# A two-helix minibinder against a Parcubacteria phosphoglycerate mutase

Target, phosphoglycerate mutase from the Parcubacteria group (possibly a single domain): MKIYVVRHGLTEFNKKNLINGANKDFLVPEGKEQARATALLLPNTIKRIYSSSFLRAKQTAEIFNEKLKVLLTFHDELQEVNFGDLQGTPYLKEYRTKHINMDYDWRPSGESVENVKKRVLKILEIIERENKSEEALIVAHGGIIRMMHWLEFNEPMGAIENASVHSFNLNKILRKV

Starting binder, 63 residues: SREELEAVSEILKNALYRAFVRFVKIVAKNLKLDPDRRIKKAQEFLSFNYQILRAMREAVDQE

A model of the two together, with the target as the first chain:
Amino acid sequence: MKIYVVRHGLTEFNKKNLINGANKDFLVPEGKEQARATALLLPNTIKRIYSSSFLRAKQTAEIFNEKLKVLLTFHDELQEVNFGDLQGTPYLKEYRTKHINMDYDWRPSGESVENVKKRVLKILEIIERENKSEEALIVAHGGIIRMMHWLEFNEPMGAIENASVHSFNLNKILRKV
Amino acid sequence: SREELEAVSEILKNALYRAFVRFVKIVAKNLKLDPDRRIKKAQEFLSFNYQILRAMREAVDQE
């Protein structure tokens, strides 16, 4: 089963290189335009959209669904990595290196890589059960795409741009455990 | 100066975002490419943009 995953469009925090907060960030006009362009790449074989419940992902998914016109649901398990107390502060190179290497741990105020792995596997099992052989779209965040890449390929992933489209083999991710 | 580097960086960021939108529209209209190949072409373009933006961010951080 092929699953498509898109990172939400550009936001104010992205433009300022700030660690994106859990709740209130939203798409800038350029981010909406990115999402409209990316929608043109999405195949009509997509039958369902699963989105992060964060506003920036919601807005992106709603733009995609103007074209796709399928069932769209929102899921907390698809939220970005919780950076805890670092949210809203500058995104430093050493933080990015920890995320690229999949060795971050932002507890107690945030999440470890194992926390994120667990919730990503949980939602992917639900998606597999609900779609069987049909293709689905996930709208989420850089940390989620990086986790899925790590789970399928066991290798680091570099830059993940706003509104970029990625694809994964859900059967490989769920059966490599 | 840092201020000059930041101003150039913002101009370049905006230009690259607009270029991405135009490139995707061109690729999306290419009826000879299947959807996965269209997605791959868009990813290749974004990878190039990232290298440029990373170089600018590193220059700003060093100033």
């Amino acid at each position: 089963m092929k699953i498509y995953v898109v990172r939400h469009g550009l936001t104010e925090f992205n433009k300022k290189n700030l660690i994106n907060g859990a709740n209130k960030d939203f798409l800038v006009p350029e981010g909406k335009e990115q999402a409209r362009a990316t929608a043109l790449l999405l195949p009509n074989t997509i039958k369902r959209i699963y989105s992060s419940s964060f506003l920036r992902a919601k807005q992106t998914a709603e733009i995609f669904n103007e074209k796709l016109k399928v069932l769209l649901t929102f899921h907390d398990e698809l939220q970005e990595v919780n950076f805890g107390d670092l949210q809203g502060t500058p995104y430093l190179k050493e933080y990015r290196t920890k995320h690229i290497n999949m060795d971050y741990d932002w507890r107690p105020s945030g999440e470890s890589v194992e926390n994120v792995k667990k919730r990503v596997l949980k939602i992917l099992e639900i998606i597999e059960r609900e779609n069987k052989s049909e293709e689905a779209l996930i709208v989420a965040h850089g940390g989620i795409i990086r986790m899925m890449h790590w789970l399928e390929f066991n290798e680091p992933m570099g830059a993940i741009e706003n509104a970029s489209v990625h694809s994964f083999n859900l059967n490989k991710i769920l059966r490599k455990v | 100066s840092r201020e000059e580097l930041e101003a150039v960086s913002e101009i370049l960021k905006n230009a690259l975002y607009r270029a991405f939108v135009r490139f995707v529209k061109i690729v999306a209209k290419n009826l000879k490419l299947d959807p996965d190949r269209r997605i791959k072409k868009a990813q290749e373009f974004l990878s190039f943009n990232y290298q440029i933006l990373r170089a600018m961010r590193e220059a700003v951080d060093q100033e």

The target site combined a helical face, including Glu33, Gln34, Ala37, Leu40 and Leu41, with strands bearing Lys2, Tyr4, Ser164 and Val165. Broadly, the binder's first helix covered the helical face, while its second followed the strands and nearby loops.

All structures and binding effects described here were predicted by computation, not measured. Each variant was built on, and compared with, the template, meaning the best design up to that point. Replacements always refer to the binder.

## The second helix and the interface rim

The first variant was p.Ala28Val/p.Ile39Val/p.Tyr50Phe. Ala28 had rested on target Leu40, Ile39 on target Tyr4 and Val165, and Tyr50 on target Ala159 and Glu161. Predicted binding was greatly reduced. No reliable pose emerged, so these modest chemical changes could not be judged separately.

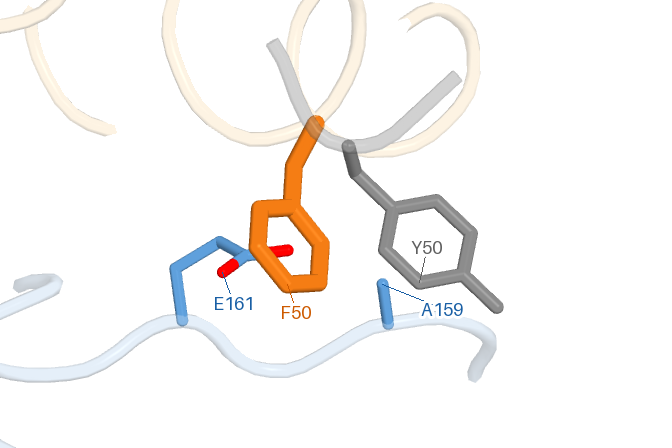
Replacement p.Tyr50Phe is overlaid on the template pose near target Ala159 and Glu161, with the old side chain gray, the new one orange and target residues blue. Only one of the repeated predictions is pictured each time, with dashes for its possible hydrogen bonds; the discussion ignores those that don't recur across predictions.

In p.Arg57Val, the outgoing arginine had lain close to the like charge of target Arg96. The variant scored far below the template and had no dependable placement. Removing a possible repulsion was not enough; perhaps a greasy, β-branched residue suited this polar stretch of helix poorly.

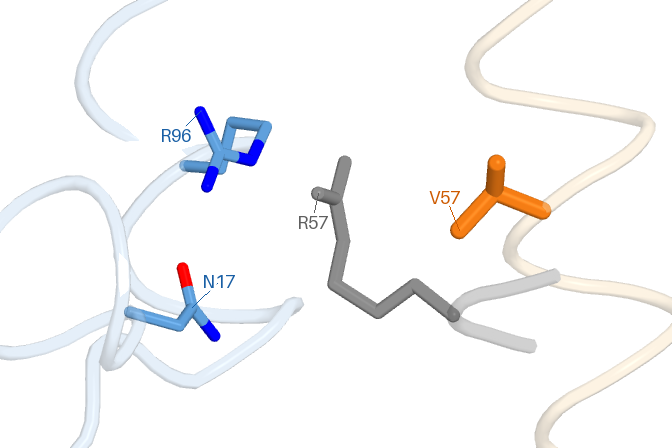
Replacement p.Arg57Val is overlaid on the template pose near target Asn17 and Arg96.

Replacement p.Arg38Trp changed a residue that only grazed target Leu41. It was predicted to be very harmful, leaving the binding mode uncertain. The arginine's slight contact did not explain so large an effect.

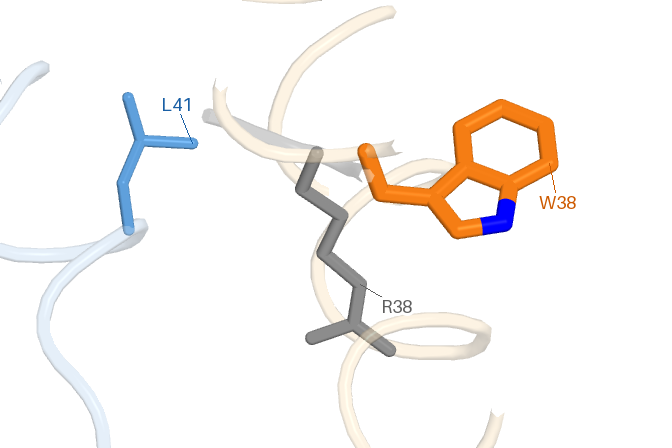
Replacement p.Arg38Trp is shown beside target Leu41.

Next came p.Pro35Ile/p.Gln43Leu/p.Arg57Asn. Pro35 had leaned on target Pro43, Gln43 had hydrogen-bonded to the backbone of target Val165, and Arg57 had neighboured target Arg96. The combination was far inferior by the score and yielded no trustworthy complex. A leucine side chain cannot form hydrogen bonds, which may have contributed.

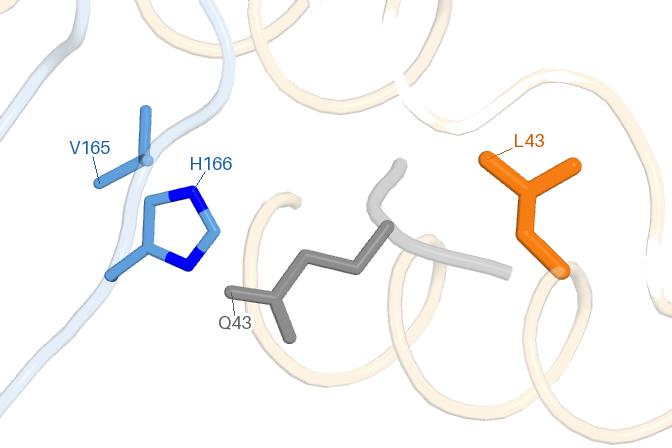
Replacement p.Gln43Leu is overlaid on the template pose near target Val165 and His166.

With p.Arg38Leu, an aliphatic residue replaced the arginine skirting target Leu41. Predicted binding fell sharply, and the pose was unresolved. Since leucine fared poorly as tryptophan had, the position probably needed something other than hydrophobic surface.

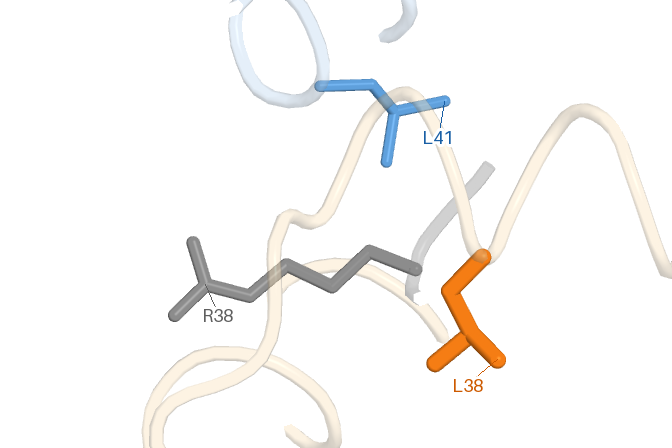
Replacement p.Arg38Leu is overlaid on the template pose near target Leu41.

Variant p.Glu10Arg/p.Arg38Ile/p.Tyr50Gln altered light contacts from Glu10 to target Lys15 and from Arg38 to target Leu41, along with Tyr50's packing on target Ala159 and Glu161. It scored far below the template, without a convincing pose. Losing Arg38 might have sufficed, though placing a positive charge near target Lys15 was also suspect.

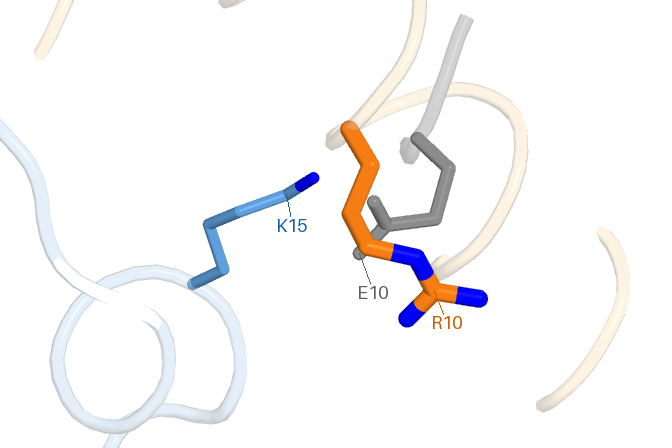
Replacement p.Glu10Arg is overlaid on the template pose near target Lys15.

## The helical face and its neighbours

In p.Phe20Tyr/p.Arg54Asp/p.Glu58Asp, Phe20 had packed against target Gln34, whereas Arg54 and Glu58 had no persistent partners. Predicted binding improved, and this variant became the template. Tyr20 hydrogen-bonded to target Thr38, while neither aspartate made steady contact. The added hydroxyl was a plausible cause, but a more negative second helix near target Lys93 and Arg96 could also have helped.

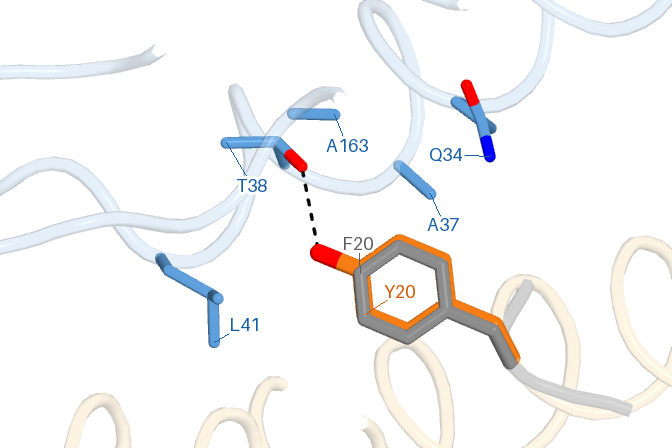
Replacement p.Phe20Tyr is shown with target Gln34, Ala37, Thr38 and Leu41.

Variant p.Tyr17Met/p.Ala28Met/p.Pro35Met replaced residues lying on target Leu10, Leu40 and Pro43, respectively. It was markedly inferior by the score. Met17 touched target Leu10, Glu30 and Gln34; Met28 touched target Leu40 and Leu41; and Met35 met target Leu41 instead of Pro43. Binder Gln43 also gained a hydrogen bond to target His166. These contacts did not explain the decline, though exchanging a rigid proline for a flexible chain may have carried a cost.

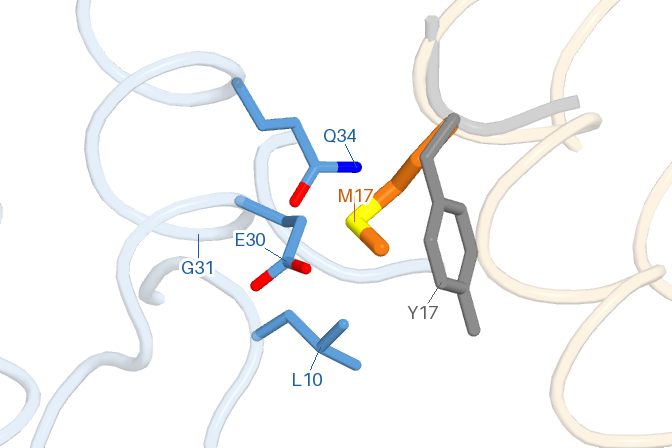
Replacement p.Tyr17Met is shown with target Leu10, Glu30 and Gln34.

Before p.Glu10Met/p.Tyr17Ile/p.Arg38Lys, the template's Glu10 formed a salt bridge with target Lys15, Tyr17 lay on target Leu10, and Arg38 brushed target Leu41. The set was predicted to be strongly harmful, and no clear pose resulted. Methionine could not keep the salt bridge, and lysine, although positive, may have been an inadequate substitute for arginine.

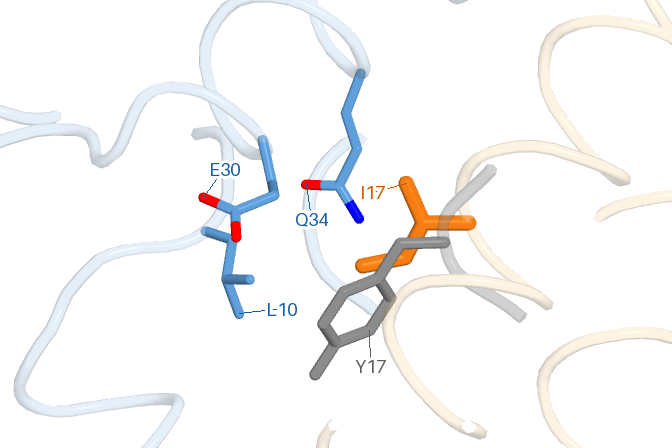
Replacement p.Tyr17Ile is overlaid on the template pose near target Leu10, Glu30 and Gln34.

Variant p.Lys25Arg/p.Ala28Ser/p.Ile39Val changed Lys25, which skimmed target Leu40, Ala28, which packed on it, and Ile39, which spanned target Tyr4 and Val165. Predicted binding was much reduced. Arg25 formed a salt bridge with target Glu33 and Ser28 stayed on target Leu40, but Val39 reached only target Val165. Poorer hydrophobic packing may have outweighed the new charge pair.

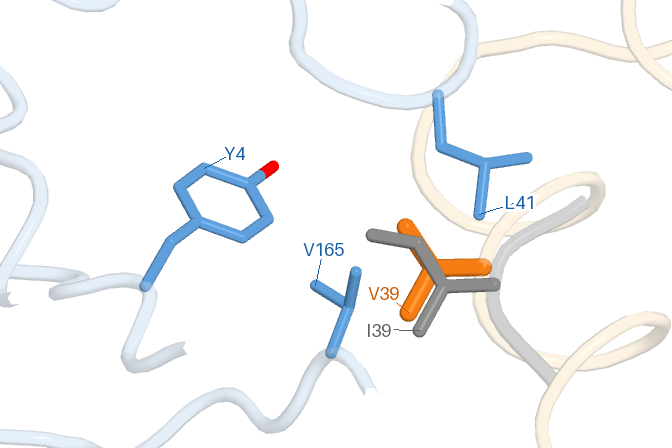
Replacement p.Ile39Val is shown with target Tyr4, Leu41 and Val165.

## The strand edge and adjoining pocket

In p.Gln43Asn/p.Tyr50Ser/p.Arg57Gln, Gln43 had bonded to the backbone of target Val165, Tyr50 had covered target Ala159 and Glu161, and Arg57 now just reached target Asn17. The variant scored above the template and replaced it. Asn43 kept the backbone hydrogen bond, Ser50 hydrogen-bonded to target Glu161, and Gln57 had no steady partner. Binder Ala42 also settled against target Leu41. Shorter polar side chains may have allowed a closer fit, although no replacement was tested alone.

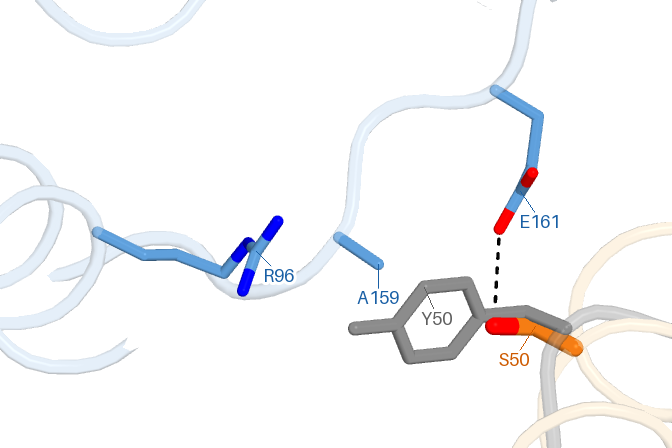
Replacement p.Tyr50Ser is shown with target Arg96, Ala159 and Glu161.

Variant p.Asp36Asn/p.Ala42Leu/p.Leu46Tyr involved Asp36's salt bridge to target Lys2, Ala42's contact with target Leu41, and Leu46's packing on target Glu161 and Ser164. It proved far inferior by the score and could not be placed reliably. Charge loss and crowding were both plausible causes.

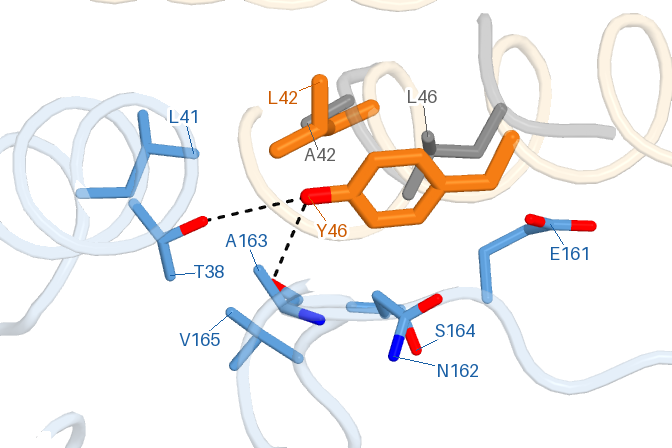
Replacements p.Leu46Tyr and p.Ala42Leu are shown with target Thr38, Leu41 and Glu161 through Val165.

With p.Tyr20His/p.Asp36Glu/p.Ala42Glu, the original partners were target Thr38, Lys2 and Leu41, respectively. Predicted binding was reduced. His20 lost the hydrogen bond and only brushed target Gln34, Asn162 and Ala163. Glu36 kept the salt bridge and hydrogen-bonded to target Tyr4 and Ser167, while Glu42 lay against target Leu41. Binder Val21 traded target Ala37 for Gln34. A shorter ring at position 20, or a charge beside leucine, may have been responsible.

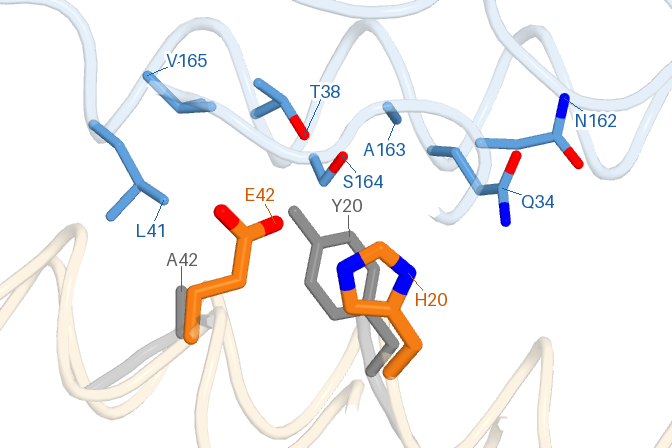
Replacements p.Tyr20His and p.Ala42Glu are shown with target Gln34, Thr38, Leu41 and Asn162 through Val165.

Replacement p.Arg38Leu was then made in the current template, where Arg38 packed on target Leu41 and hydrogen-bonded to the backbone of target Leu41 and Leu42. It was predicted to be very harmful, again with no credible pose. Arginine probably capped backbone carbonyls at the end of the target helix, which leucine cannot do. Such a role would fit the earlier results at this position, although those templates had not shown the bonds.

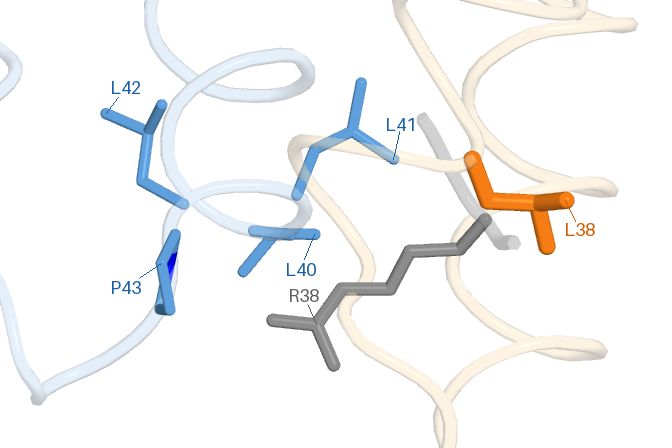
Replacement p.Arg38Leu is overlaid on the template pose near target Leu40, Leu41, Leu42 and Pro43.

In p.Tyr20Val/p.Ala42Leu/p.Leu46Glu, Tyr20 had bonded to target Thr38, Ala42 had touched target Leu41, and Leu46 had rested on target Glu161 and Ser164. The variant scored far below the template. Val20 had no steady contact, Leu42 scarcely met target Leu41, and Glu46 retained leucine's partners. Binder Lys25 gained a salt bridge to target Glu33, but binder Val21 left target Ala37. The missing ring and an acid beside target Glu161 were likely liabilities.

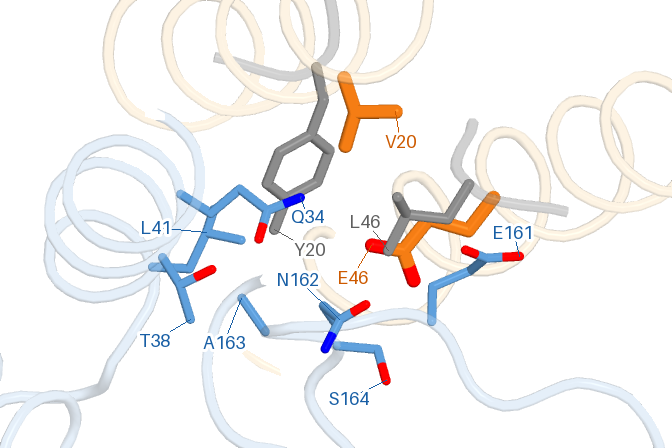
Replacements p.Leu46Glu and p.Tyr20Val are shown with target Gln34, Thr38, Leu41, Glu161 and Ser164.

Variant p.Asp36Tyr/p.Arg38Tyr/p.Ser50Lys replaced the residues bonded to target Lys2, the target Leu41–Leu42 backbone and target Glu161, respectively. Predicted binding dropped steeply, with no well-defined complex. Giving up both the salt bridge and the proposed helix cap offered a reasonable explanation.

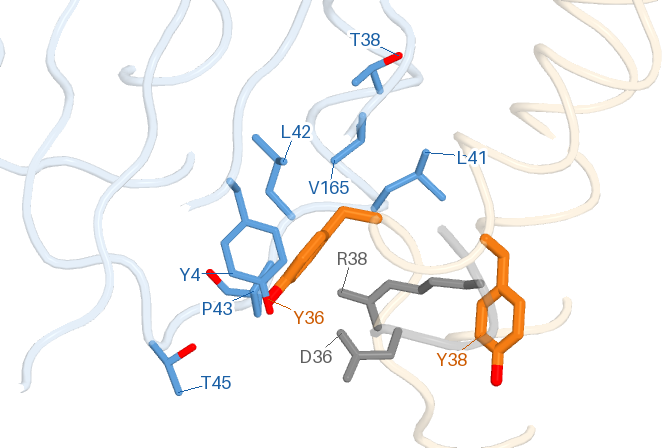
Replacements p.Asp36Tyr and p.Arg38Tyr are overlaid on the template pose near target Tyr4, Leu41, Leu42 and Pro43.

## The centre and flanks of the site

Before p.Tyr20Leu/p.Ile39Tyr/p.Ser50Tyr, Tyr20 bonded to target Thr38, Ile39 packed on target Tyr4 and Val165, and Ser50 bonded to target Glu161. The result was greatly inferior by the score. Leu20 found no steady partner. Tyr39 added target Leu41, His166 and a hydrogen bond to Ser167, while Tyr50 covered target Ala159 and Glu161 and bonded to Arg96. Elsewhere, binder Asp54 paired with target Arg96, and binder Val21 and Ala42 lost target Ala37 and Leu41, respectively. The bulky rings may have shifted the helices out of their close fit.

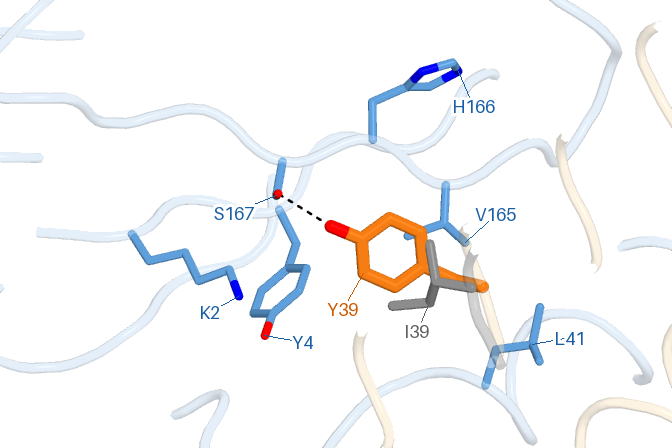
Replacement p.Ile39Tyr is shown with target Tyr4, Leu41, Val165, His166 and Ser167.

Replacement p.Tyr17Thr removed the ring lying against target Leu10. It was predicted to be helpful and was carried forward. Thr17 packed on target Glu30 and Gln34. Binder Lys13 gained a hydrogen bond to the backbone of target Asn14, and binder Asp54 a salt bridge to target Arg96, although binder Ala42 left target Leu41. A small polar residue may have seated the helix better; methionine and isoleucine had been tried here only alongside other changes.

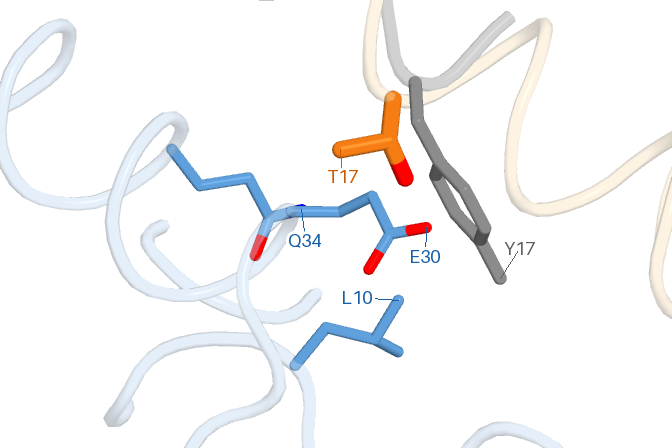
Replacement p.Tyr17Thr is shown with target Leu10, Glu30 and Gln34.

## The interface as a whole

That variant, p.Tyr17Thr/p.Phe20Tyr/p.Gln43Asn/p.Tyr50Ser/p.Arg54Asp/p.Arg57Gln/p.Glu58Asp relative to the start, was the best overall. It scored far above the starting binder, with a confidently predicted interface.

Final binder: SREELEAVSEILKNALTRAYVRFVKIVAKNLKLDPDRRIKKANEFLSFNSQILDAMQDAVDQE

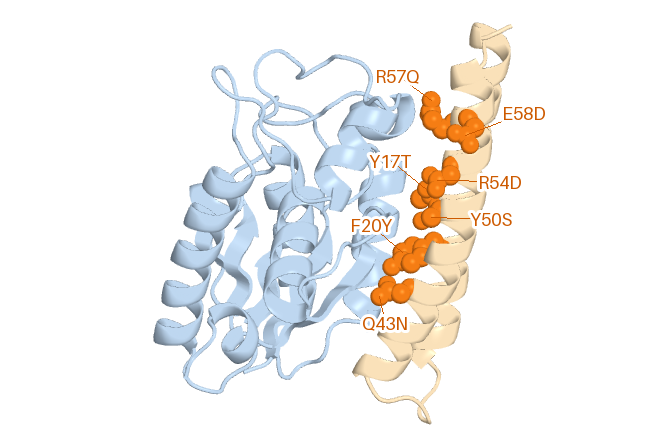
The final complex is shown with the target pale blue, the binder pale orange and side chains differing from the start as orange spheres.

The predictions favored compact hydrophobic residues on the binder: Val21, Val24 and Ala28 over target Ala37, Leu40 and Leu41, Ile39 over target Tyr4 and Val165, and Leu46 against target Glu161 and Ser164. Around these, they favored a tyrosine at position 20 reaching target Thr38, an amide at 43 for the target Val165 backbone, and small hydroxyl residues at 17 and 50. The best model also placed binder Asp36, Asp54 and Asp58 opposite target Lys2, Arg96 and Lys93, respectively.

Single replacements gave the firmest guidance: predicted binding favored threonine over tyrosine at 17, keeping Arg38, and avoiding valine at 57. Grouped replacements argued more tentatively against losing the ring at 20 or the acid at 36, resizing Ile39, enlarging Ala28 or Ala42, and placing an acid beside target Glu161.